Client: Which surface of the target does the binder cover?

Consultant: A largely helical patch, with hydrophobic side chains bordered by charged ones, on a bacterial addiction module antidote protein of the HigA family. All structures and binding outcomes here are computed predictions, with no assay behind them.

Client: The target is: MLILWIAIKKGNSFVRRIIKNPITPGEMLKEEFLIPLKLTQRHFANHIGVDTKTINRVVKGRTALTPELAVKFAAAFSMNAEFWLNLQHAVDLWKIHKSGKNLPKPLIKAS

The starting minibinder, our first parent sequence, is: MRFLSAFFRAAEALAGPDPSDPEEARRDYEEFKRQFEELKAGRRLARGSESYLRFIDRFGDFVEDRYELFLAAQ

Predicted structure:
């Protein structure tokens, strides 16, 4: 949210980045992990103890990455769960922005 | 292995936990930028397809946005 507000105030280059559809955790999982490691969605799902259809929906961008699933991804790949959580946070913030929902008026000056 | 690549490791440093040290964050950002330019210049093109390069650009935008948020919070 803060990056979106700062970019809007500072000009065109920041607005372009915020408007772009961010990568999803599913795209990251597919492109940098499953494909290079030659893992099928089924083998990965079985390894972390989840339904294959859950992994398929995440990869296709149809289902949000839950915090529980983010922890499982992080454990499977020996990395920090915040990596996965931050990817999903960007998607969630972008979706709110695209939805056109009215935001509350600030209680403090914009900074 | 992809997640062992210099580009991914440099990008991951900025994509994960918030840095505690602005100077470390700046060095990580400079390393990310160097690796991104080398990848785009074709030193890593042996793996690159058009769709993969577009994914890399979008991931780079994500890392950039993370760094800008960190700077704004300083």
């Amino acid at each position: 949210m803060l990056i979106l507000w700062i970019a809007i105030k500072k000009g065109n280059s920041f607005v372009r980045r915020i408007i772009k559809n961010p990568i999803t955790p599913g795209e990251m999982l597919k492109e940098e992990f499953l494909i290079p490691l030659k893992l099928t969605q089924r083998h990965f799902a079985n390894h972390i103890g989840v339904d294959t259809k859950t992994i398929n929906r995440v990869v296709k961008g149809r289902t949000a990455l839950t915090p529980e699933l983010a922890v499982k991804f992080a454990a499977a790949f020996s990395m920090n769960a915040e990596f996965w959580l931050n990817l999903q946070h960007a998607v969630d913030l972008w979706k709110i922005h695209k939805s056109g929902k009215n935001l509350p008026k600030p209680l403090i000056k914009a900074s | 292995m992809r997640f062992l690549s210099a580009f991914f490791r440099a990008a991951e440093a900025l994509a994960g936990p918030d840095p505690s040290d602005p100077e470390e964050a700046r060095r990580d950002y400079e390393e990310f930028k160097r690796q991104f330019e080398e990848l785009k210049a074709g030193r890593r093109l042996a793996r690159g397809s058009e769709s993969y390069l577009r994914f890399i650009d979008r991931f780079g935008d994500f890392v950039e946005d993370r760094y800008e948020l960190f700077l704004a919070a300083q």

In binder helix 3, Gly60 makes no lasting target contact. Does p.Gly60Ala retain less affinity than the parent sequence?

Consultant: Yes, far less is predicted, and no reliable binding pose emerges. Contacts don't explain this; perhaps the binder's fold has no room for a methyl group there.

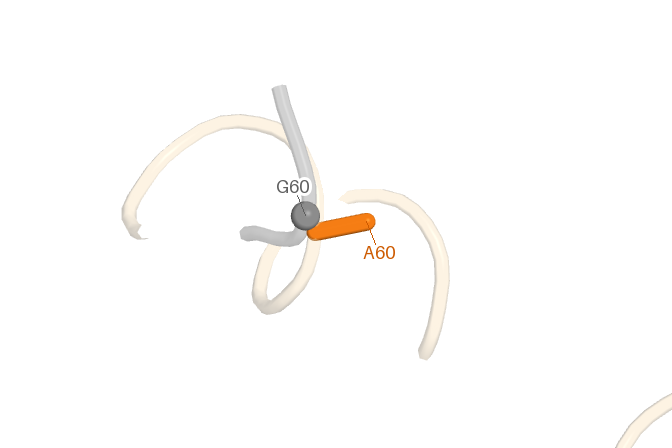
Binder p.Gly60Ala on the parent pose, old residue gray and new orange, with no target residue (blue in other close-ups) near enough to draw. In every panel, a dashed line is a polar contact in that particular model; the discussion ignores those that don't recur across predictions.

Client: In the same helix, Glu64 has no steady contact, while Arg66 rests against target Asn86. Does p.Glu64Trp/p.Arg66Tyr tend to improve or spoil binding?

Consultant: It is predicted to spoil it badly. The binder has no convincing placement. Trading two charges for bulky rings may disturb the helix, but neither substitution is isolated.

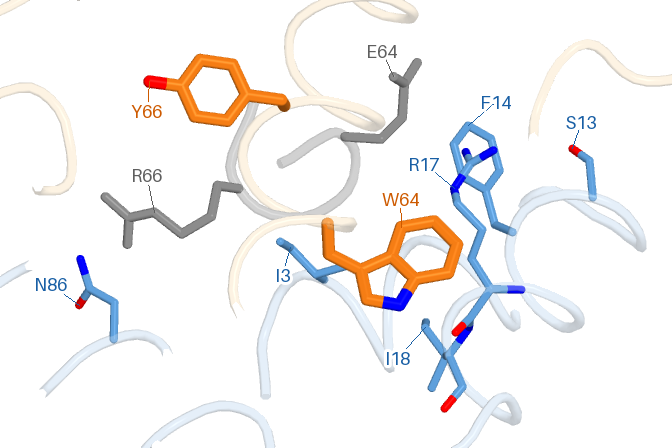
Binder p.Glu64Trp/p.Arg66Tyr on the parent pose, with target residues including Arg17 and Asn86.

Client: Binder Phe8, in helix 1, nestles against target Met28, Glu32, Phe33 and Phe83. Is p.Phe8Asn/p.Arg66Tyr something I'd regret ordering?

Consultant: Probably; predicted binding gets much worse. No dependable pose appears. Polar asparagine is probably a poor replacement for a ring amid hydrophobic neighbors, although binder Tyr66, shared with the previous design, is also suspect.

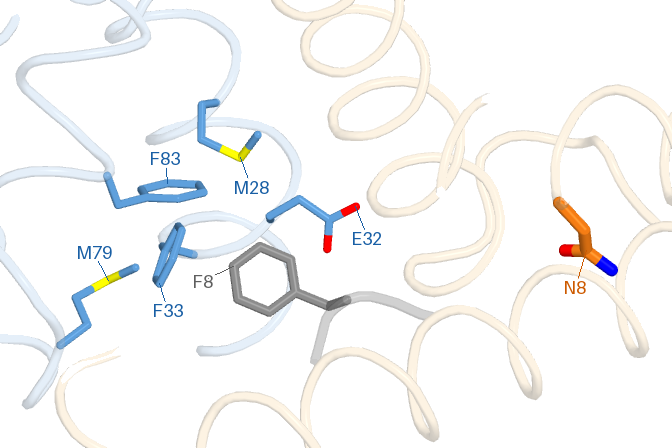
Binder p.Phe8Asn on the parent pose, with target Met28, Glu32, Phe33, Met79 and Phe83.

Client: In the binder's loops, Met1 grazes target Pro36 and Leu37, and Gly16's backbone hydrogen-bonds to target Asn86. Binder Ile56, in helix 3, brushes target Glu32. With p.Met1Pro/p.Gly16Ser/p.Ile56Leu, should we expect improvement?

Consultant: Yes, improvement is expected, and this becomes the parent sequence. The pose shifts: binder Ser16 meets target Glu82, Leu56 still brushes target Glu32, and Pro1 has no steady partner. Binder Glu12 gains a hydrogen bond to target Asn80, and binder Leu4 and Phe62 reach target Leu37 and Ile19, respectively, while binder Phe3 and Pro17 lose contacts. The reseating may explain the gain, but no single substitution can claim it.

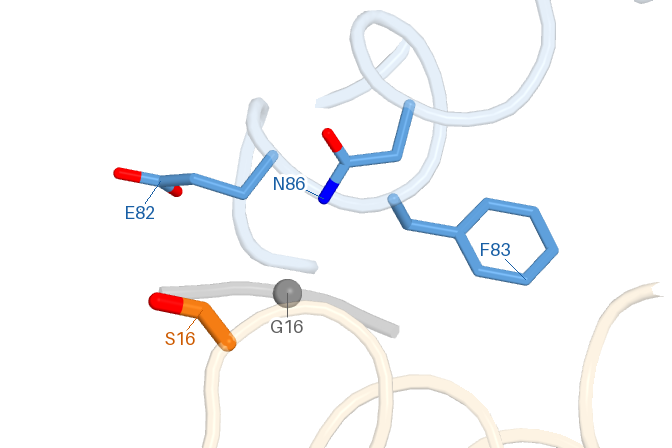
Binder p.Gly16Ser, with target Glu82, Phe83 and Asn86.

Client: Binder loop residue Pro19 has no steady contact; Glu68, in helix 3, forms a salt bridge with target Arg17. Would p.Pro19Leu/p.Glu68Ile bind more weakly than the parent sequence, or more strongly?

Consultant: More weakly, by prediction. Binder Ile68 still touches target Arg17 but cannot pair with its charge, a plausible cost. Binder Leu4 and Phe62 also lose their new contacts.

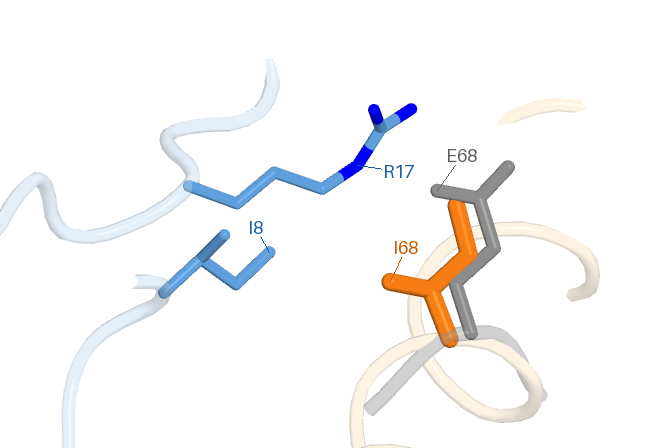
Binder p.Glu68Ile, with target Ile8 and Arg17.

Client: Binder Phe59, in helix 3, lies against target Ile23, Met28 and Phe83, sharing the last two with binder Phe8. Does p.Phe8Ala/p.Phe59Leu retain less affinity?

Consultant: Yes, computed affinity falls. Binder Ala8 only skims target Met79, and Leu59 keeps just target Ile23. Together, the smaller side chains probably leave the hydrophobic patch underfilled.

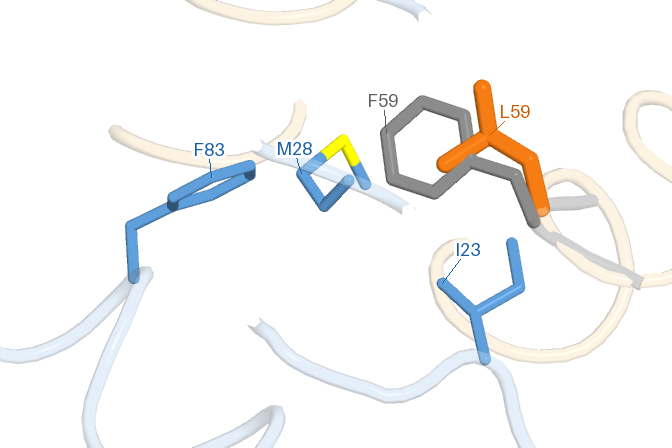
Binder p.Phe59Leu, with target Ile23, Met28 and Phe83.

Client: Binder Arg58, in helix 3, hydrogen-bonds to the backbone of target Asn21 and Pro22, leans on target Ile23 and pairs with target Glu27. Could you tell me whether p.Arg58Phe improves or spoils binding?

Consultant: It spoils predicted binding severely, leaving no trustworthy pose. Phenylalanine supplies neither the charge nor the hydrogen bonds, which suggests that arginine is a polar anchor.

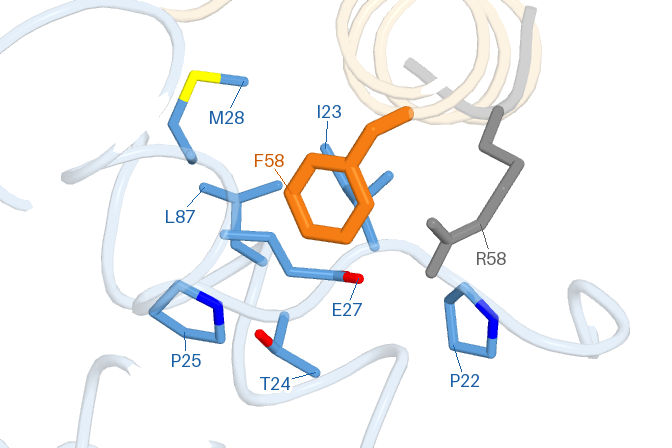
Binder p.Arg58Phe on the parent pose, with target residues including Pro22, Ile23 and Glu27.

Client: Binder Phe7, in helix 1, grazes target Glu32; Leu69, in helix 3, touches target Arg17. Would I regret ordering p.Phe7Leu/p.Leu69Ile?

Consultant: Not really; modelled binding is about unchanged, and the parent sequence stays. Binder Leu7 has no steady partner, Ile69 meets target Ile6, and some packing elsewhere lapses. Both positions seem to tolerate these hydrophobic replacements.

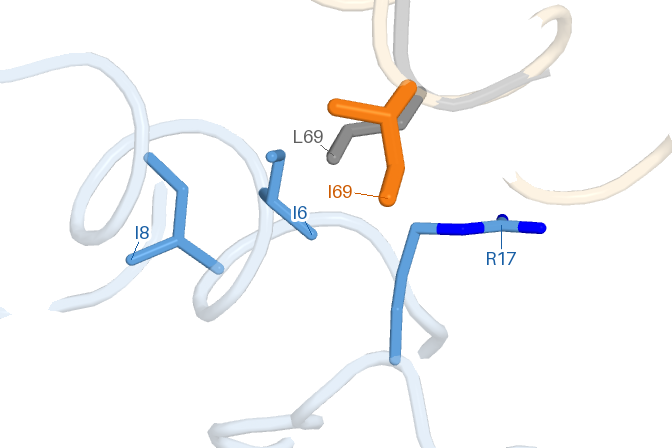
Binder p.Leu69Ile, with target Ile6, Ile8 and Arg17.

Client: Binder loop residue Leu4 contacts target Glu32 and Leu37, and binder Arg66 still rests on target Asn86. If we introduce p.Leu4Asp/p.Arg66Gln, should the binder improve?

Consultant: Yes, that is the prediction, and both substitutions carry forward. Binder Gln66 adds a hydrogen bond to target Asn86, a natural partnership between amides. Binder Asp4 disengages, while binder Phe3 settles against target Phe33 and Leu37. Either gain could outweigh binder Glu68's lost packing against target Arg17.

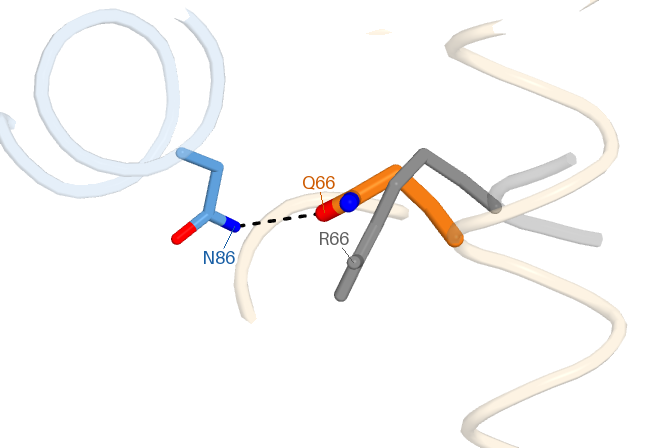
Binder p.Arg66Gln, with target Asn86.

Client: Binder Ser51, in helix 3, has no regular target partner. Would p.Ser51Arg make binding weaker or stronger?

Consultant: Stronger, the predictions say, making this the parent sequence. Binder Arg51 forms a salt bridge with target Glu31, probably because its long, positive side chain reaches an acid that serine cannot. Binder Asp65 also regains a salt bridge with target Arg17.

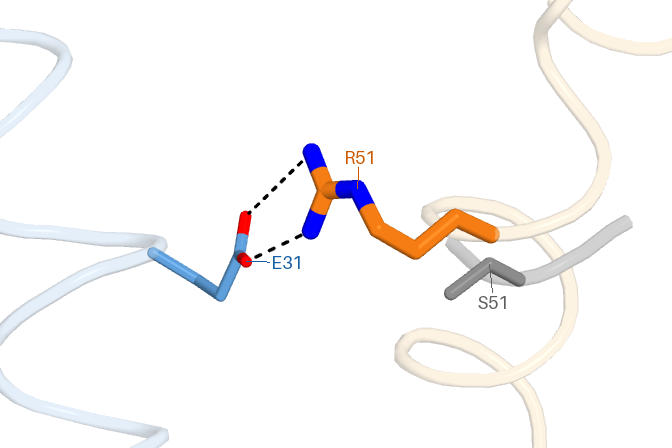
Binder p.Ser51Arg, with target Glu31.

Client: Binder Asp18, in a loop, and Gln35 and Leu45, in helix 2, all lack steady target contacts. Does p.Asp18Glu/p.Gln35Leu/p.Leu45Glu retain less affinity?

Consultant: Yes, far less is expected. None of the replacements engages the target, so the effect is presumably indirect. Among other shifts, binder Ala15 loses its backbone hydrogen bond to target Asn86, and binder Ser16 leaves target Glu82.

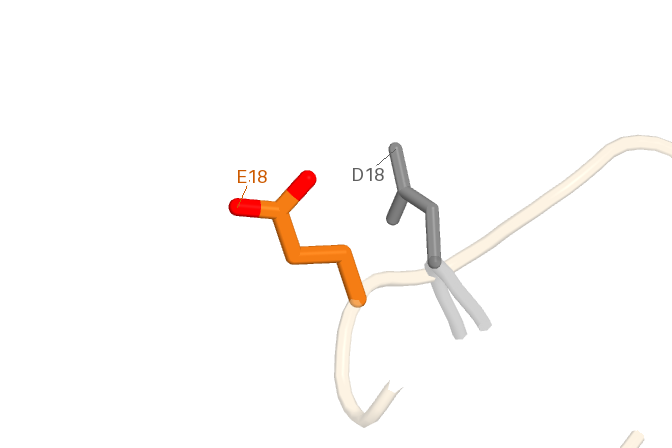
Binder p.Asp18Glu, with no target residue near enough to draw.

Client: Binder Phe7 now has no steady contact; Asp65, in helix 3, pairs with target Arg17 and touches target Ile19. I'd like to know whether p.Phe7Arg/p.Asp65Leu tends to improve or spoil binding.

Consultant: It tends to spoil it in the predictions. Binder Arg7 gains a salt bridge to target Glu32, while Leu65 touches target Ile3 and Ile19 but gives up target Arg17. The new charge pair may not repay the lost one.

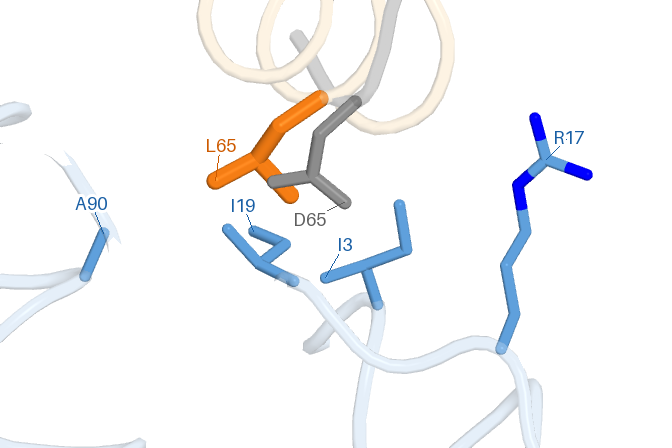
Binder p.Asp65Leu, with target Ile3, Arg17, Ile19 and Ala90.

Client: Binder Phe36, in helix 2, has no lasting target contact, and Asp61, in helix 3, just reaches target Ile19. Is p.Phe36Asn/p.Asp61Arg an order I'd regret?

Consultant: Probably; computed binding worsens. Contacts at those positions stay the same, but binder Ala15 loses target Phe83 and Asn86 as the interface rearranges. Removing the ring might loosen the binder's own fold.

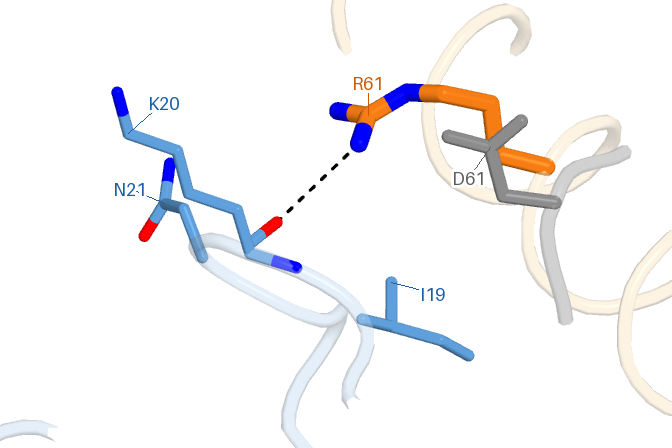
Binder p.Asp61Arg, with target Ile19, Lys20 and Asn21.

Client: At the binder's tip, Pro1 now sits against target Leu37. Should we expect improvement from p.Pro1Val?

Consultant: No, expect a decline. Binder Val1 holds no steady contact, and despite gains near target Arg17, binder Phe8 and Gln66 lose packing against target Phe83 and Asn86, respectively. Proline's rigidity may help seat this end.

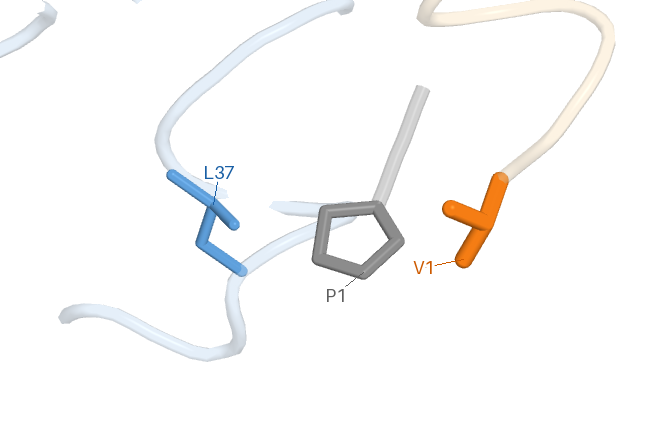
Binder p.Pro1Val, with target Leu37.

Client: Binder Gly42 and Arg43, in helix 2, don't engage the target. Would p.Gly42Ser/p.Arg43Leu bind more weakly or more strongly?

Consultant: Probably neither; predicted binding is roughly equal, so the parent sequence stays. Both replacements remain off the interface, which likely explains it, though binder Leu69 picks up target Arg17.

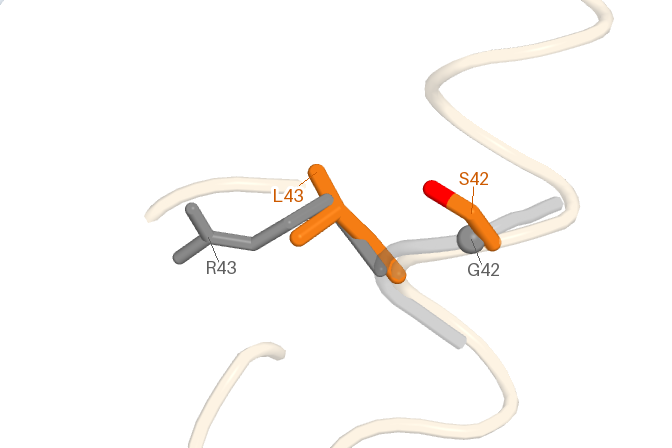
Binder p.Gly42Ser/p.Arg43Leu, with no target residue near enough to draw.

Client: Neither binder Phe7 nor its loop residue Asp21 has a steady target partner. Does p.Phe7Arg/p.Asp21Ser retain less affinity?

Consultant: Yes, much less, as modelled. Binder Arg7 again pairs with target Glu32 and Ser21 stays unengaged, but binder Ala15 and Ser16 lose their hold on target Glu82, Phe83 and Asn86. That slippage may be the cost. Both Arg7 designs decline, though neither isolates it.

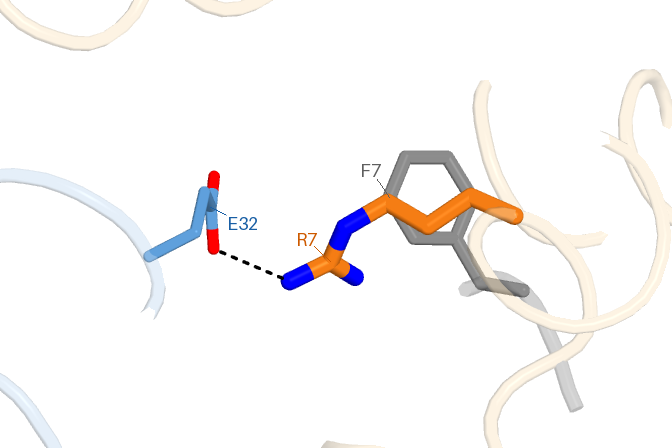
Binder p.Phe7Arg, with target Glu32.

Client: Binder Phe8 now touches target Glu32, Phe33, Met79 and Phe83; binder Phe59 touches target Ile23, Met28 and Phe83; binder Glu68 pairs with target Arg17. Does p.Phe8Leu/p.Phe59Trp/p.Glu68Asp improve or spoil binding?

Consultant: It is expected to spoil it. Binder Leu8 keeps only target Phe33 and Phe83, Trp59 adds target Glu32, and the shorter Asp68 loses the salt bridge. Reduced reach at binder positions 8 and 68 may be responsible; tryptophan's own effect is unresolved.

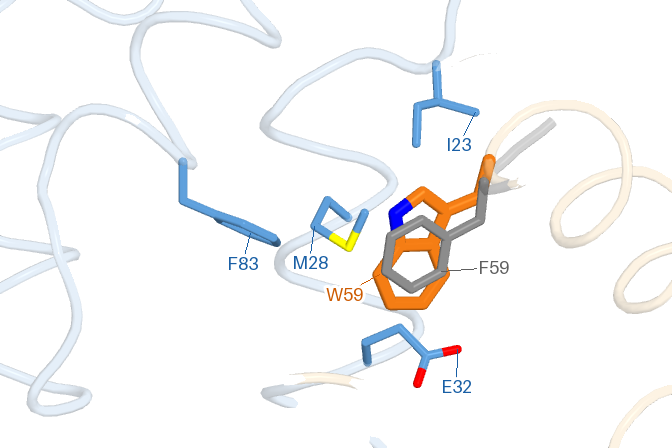
Binder p.Phe59Trp, with target Ile23, Met28, Glu32 and Phe83.

Client: Which design comes out best overall?

Consultant: The one carrying p.Met1Pro/p.Leu4Asp/p.Gly16Ser/p.Ser51Arg/p.Ile56Leu/p.Arg66Gln. It is predicted to bind far better than the start, with a confidently modelled interface. Its sequence is: PRFDSAFFRAAEALASPDPSDPEEARRDYEEFKRQFEELKAGRRLARGSERYLRFLDRFGDFVEDQYELFLAAQ

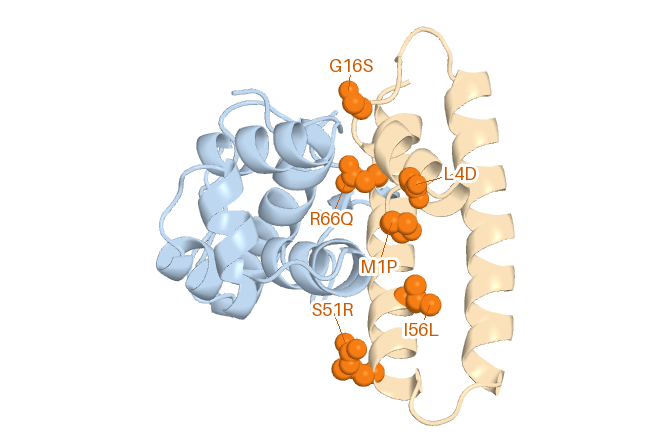
The final complex, target pale blue and binder pale orange, with side chains that differ from the start as orange spheres.

Client: What does this target want from a binder?

Consultant: The predictions favor an aromatic center: binder Phe8, Phe55, Phe59 and Phe62 covering target Ile23, Met28, Phe33, Met79, Phe83 and Leu87, with binder Pro1 and Phe3 against target Leu37. The case for Phe3, Phe55 and Phe62 rests on contacts alone.

Around that center, they favor complementary charges: binder Arg58 with target Glu27 and the nearby backbone, binder Arg51 with target Glu31, and binder Asp65 and Glu68 with target Arg17. Target Asn86 suits hydrogen bonds from binder Gln66 and the backbone of binder Ala15.

They disfavor replacing binder Gly60 with alanine, Arg58 with phenylalanine or Pro1 with valine. Combined substitutions also suggest avoiding smaller central side chains, loss of the acidic partners of target Arg17, tyrosine at binder position 66, arginine at binder position 7, and distant changes that dislodge binder Ala15.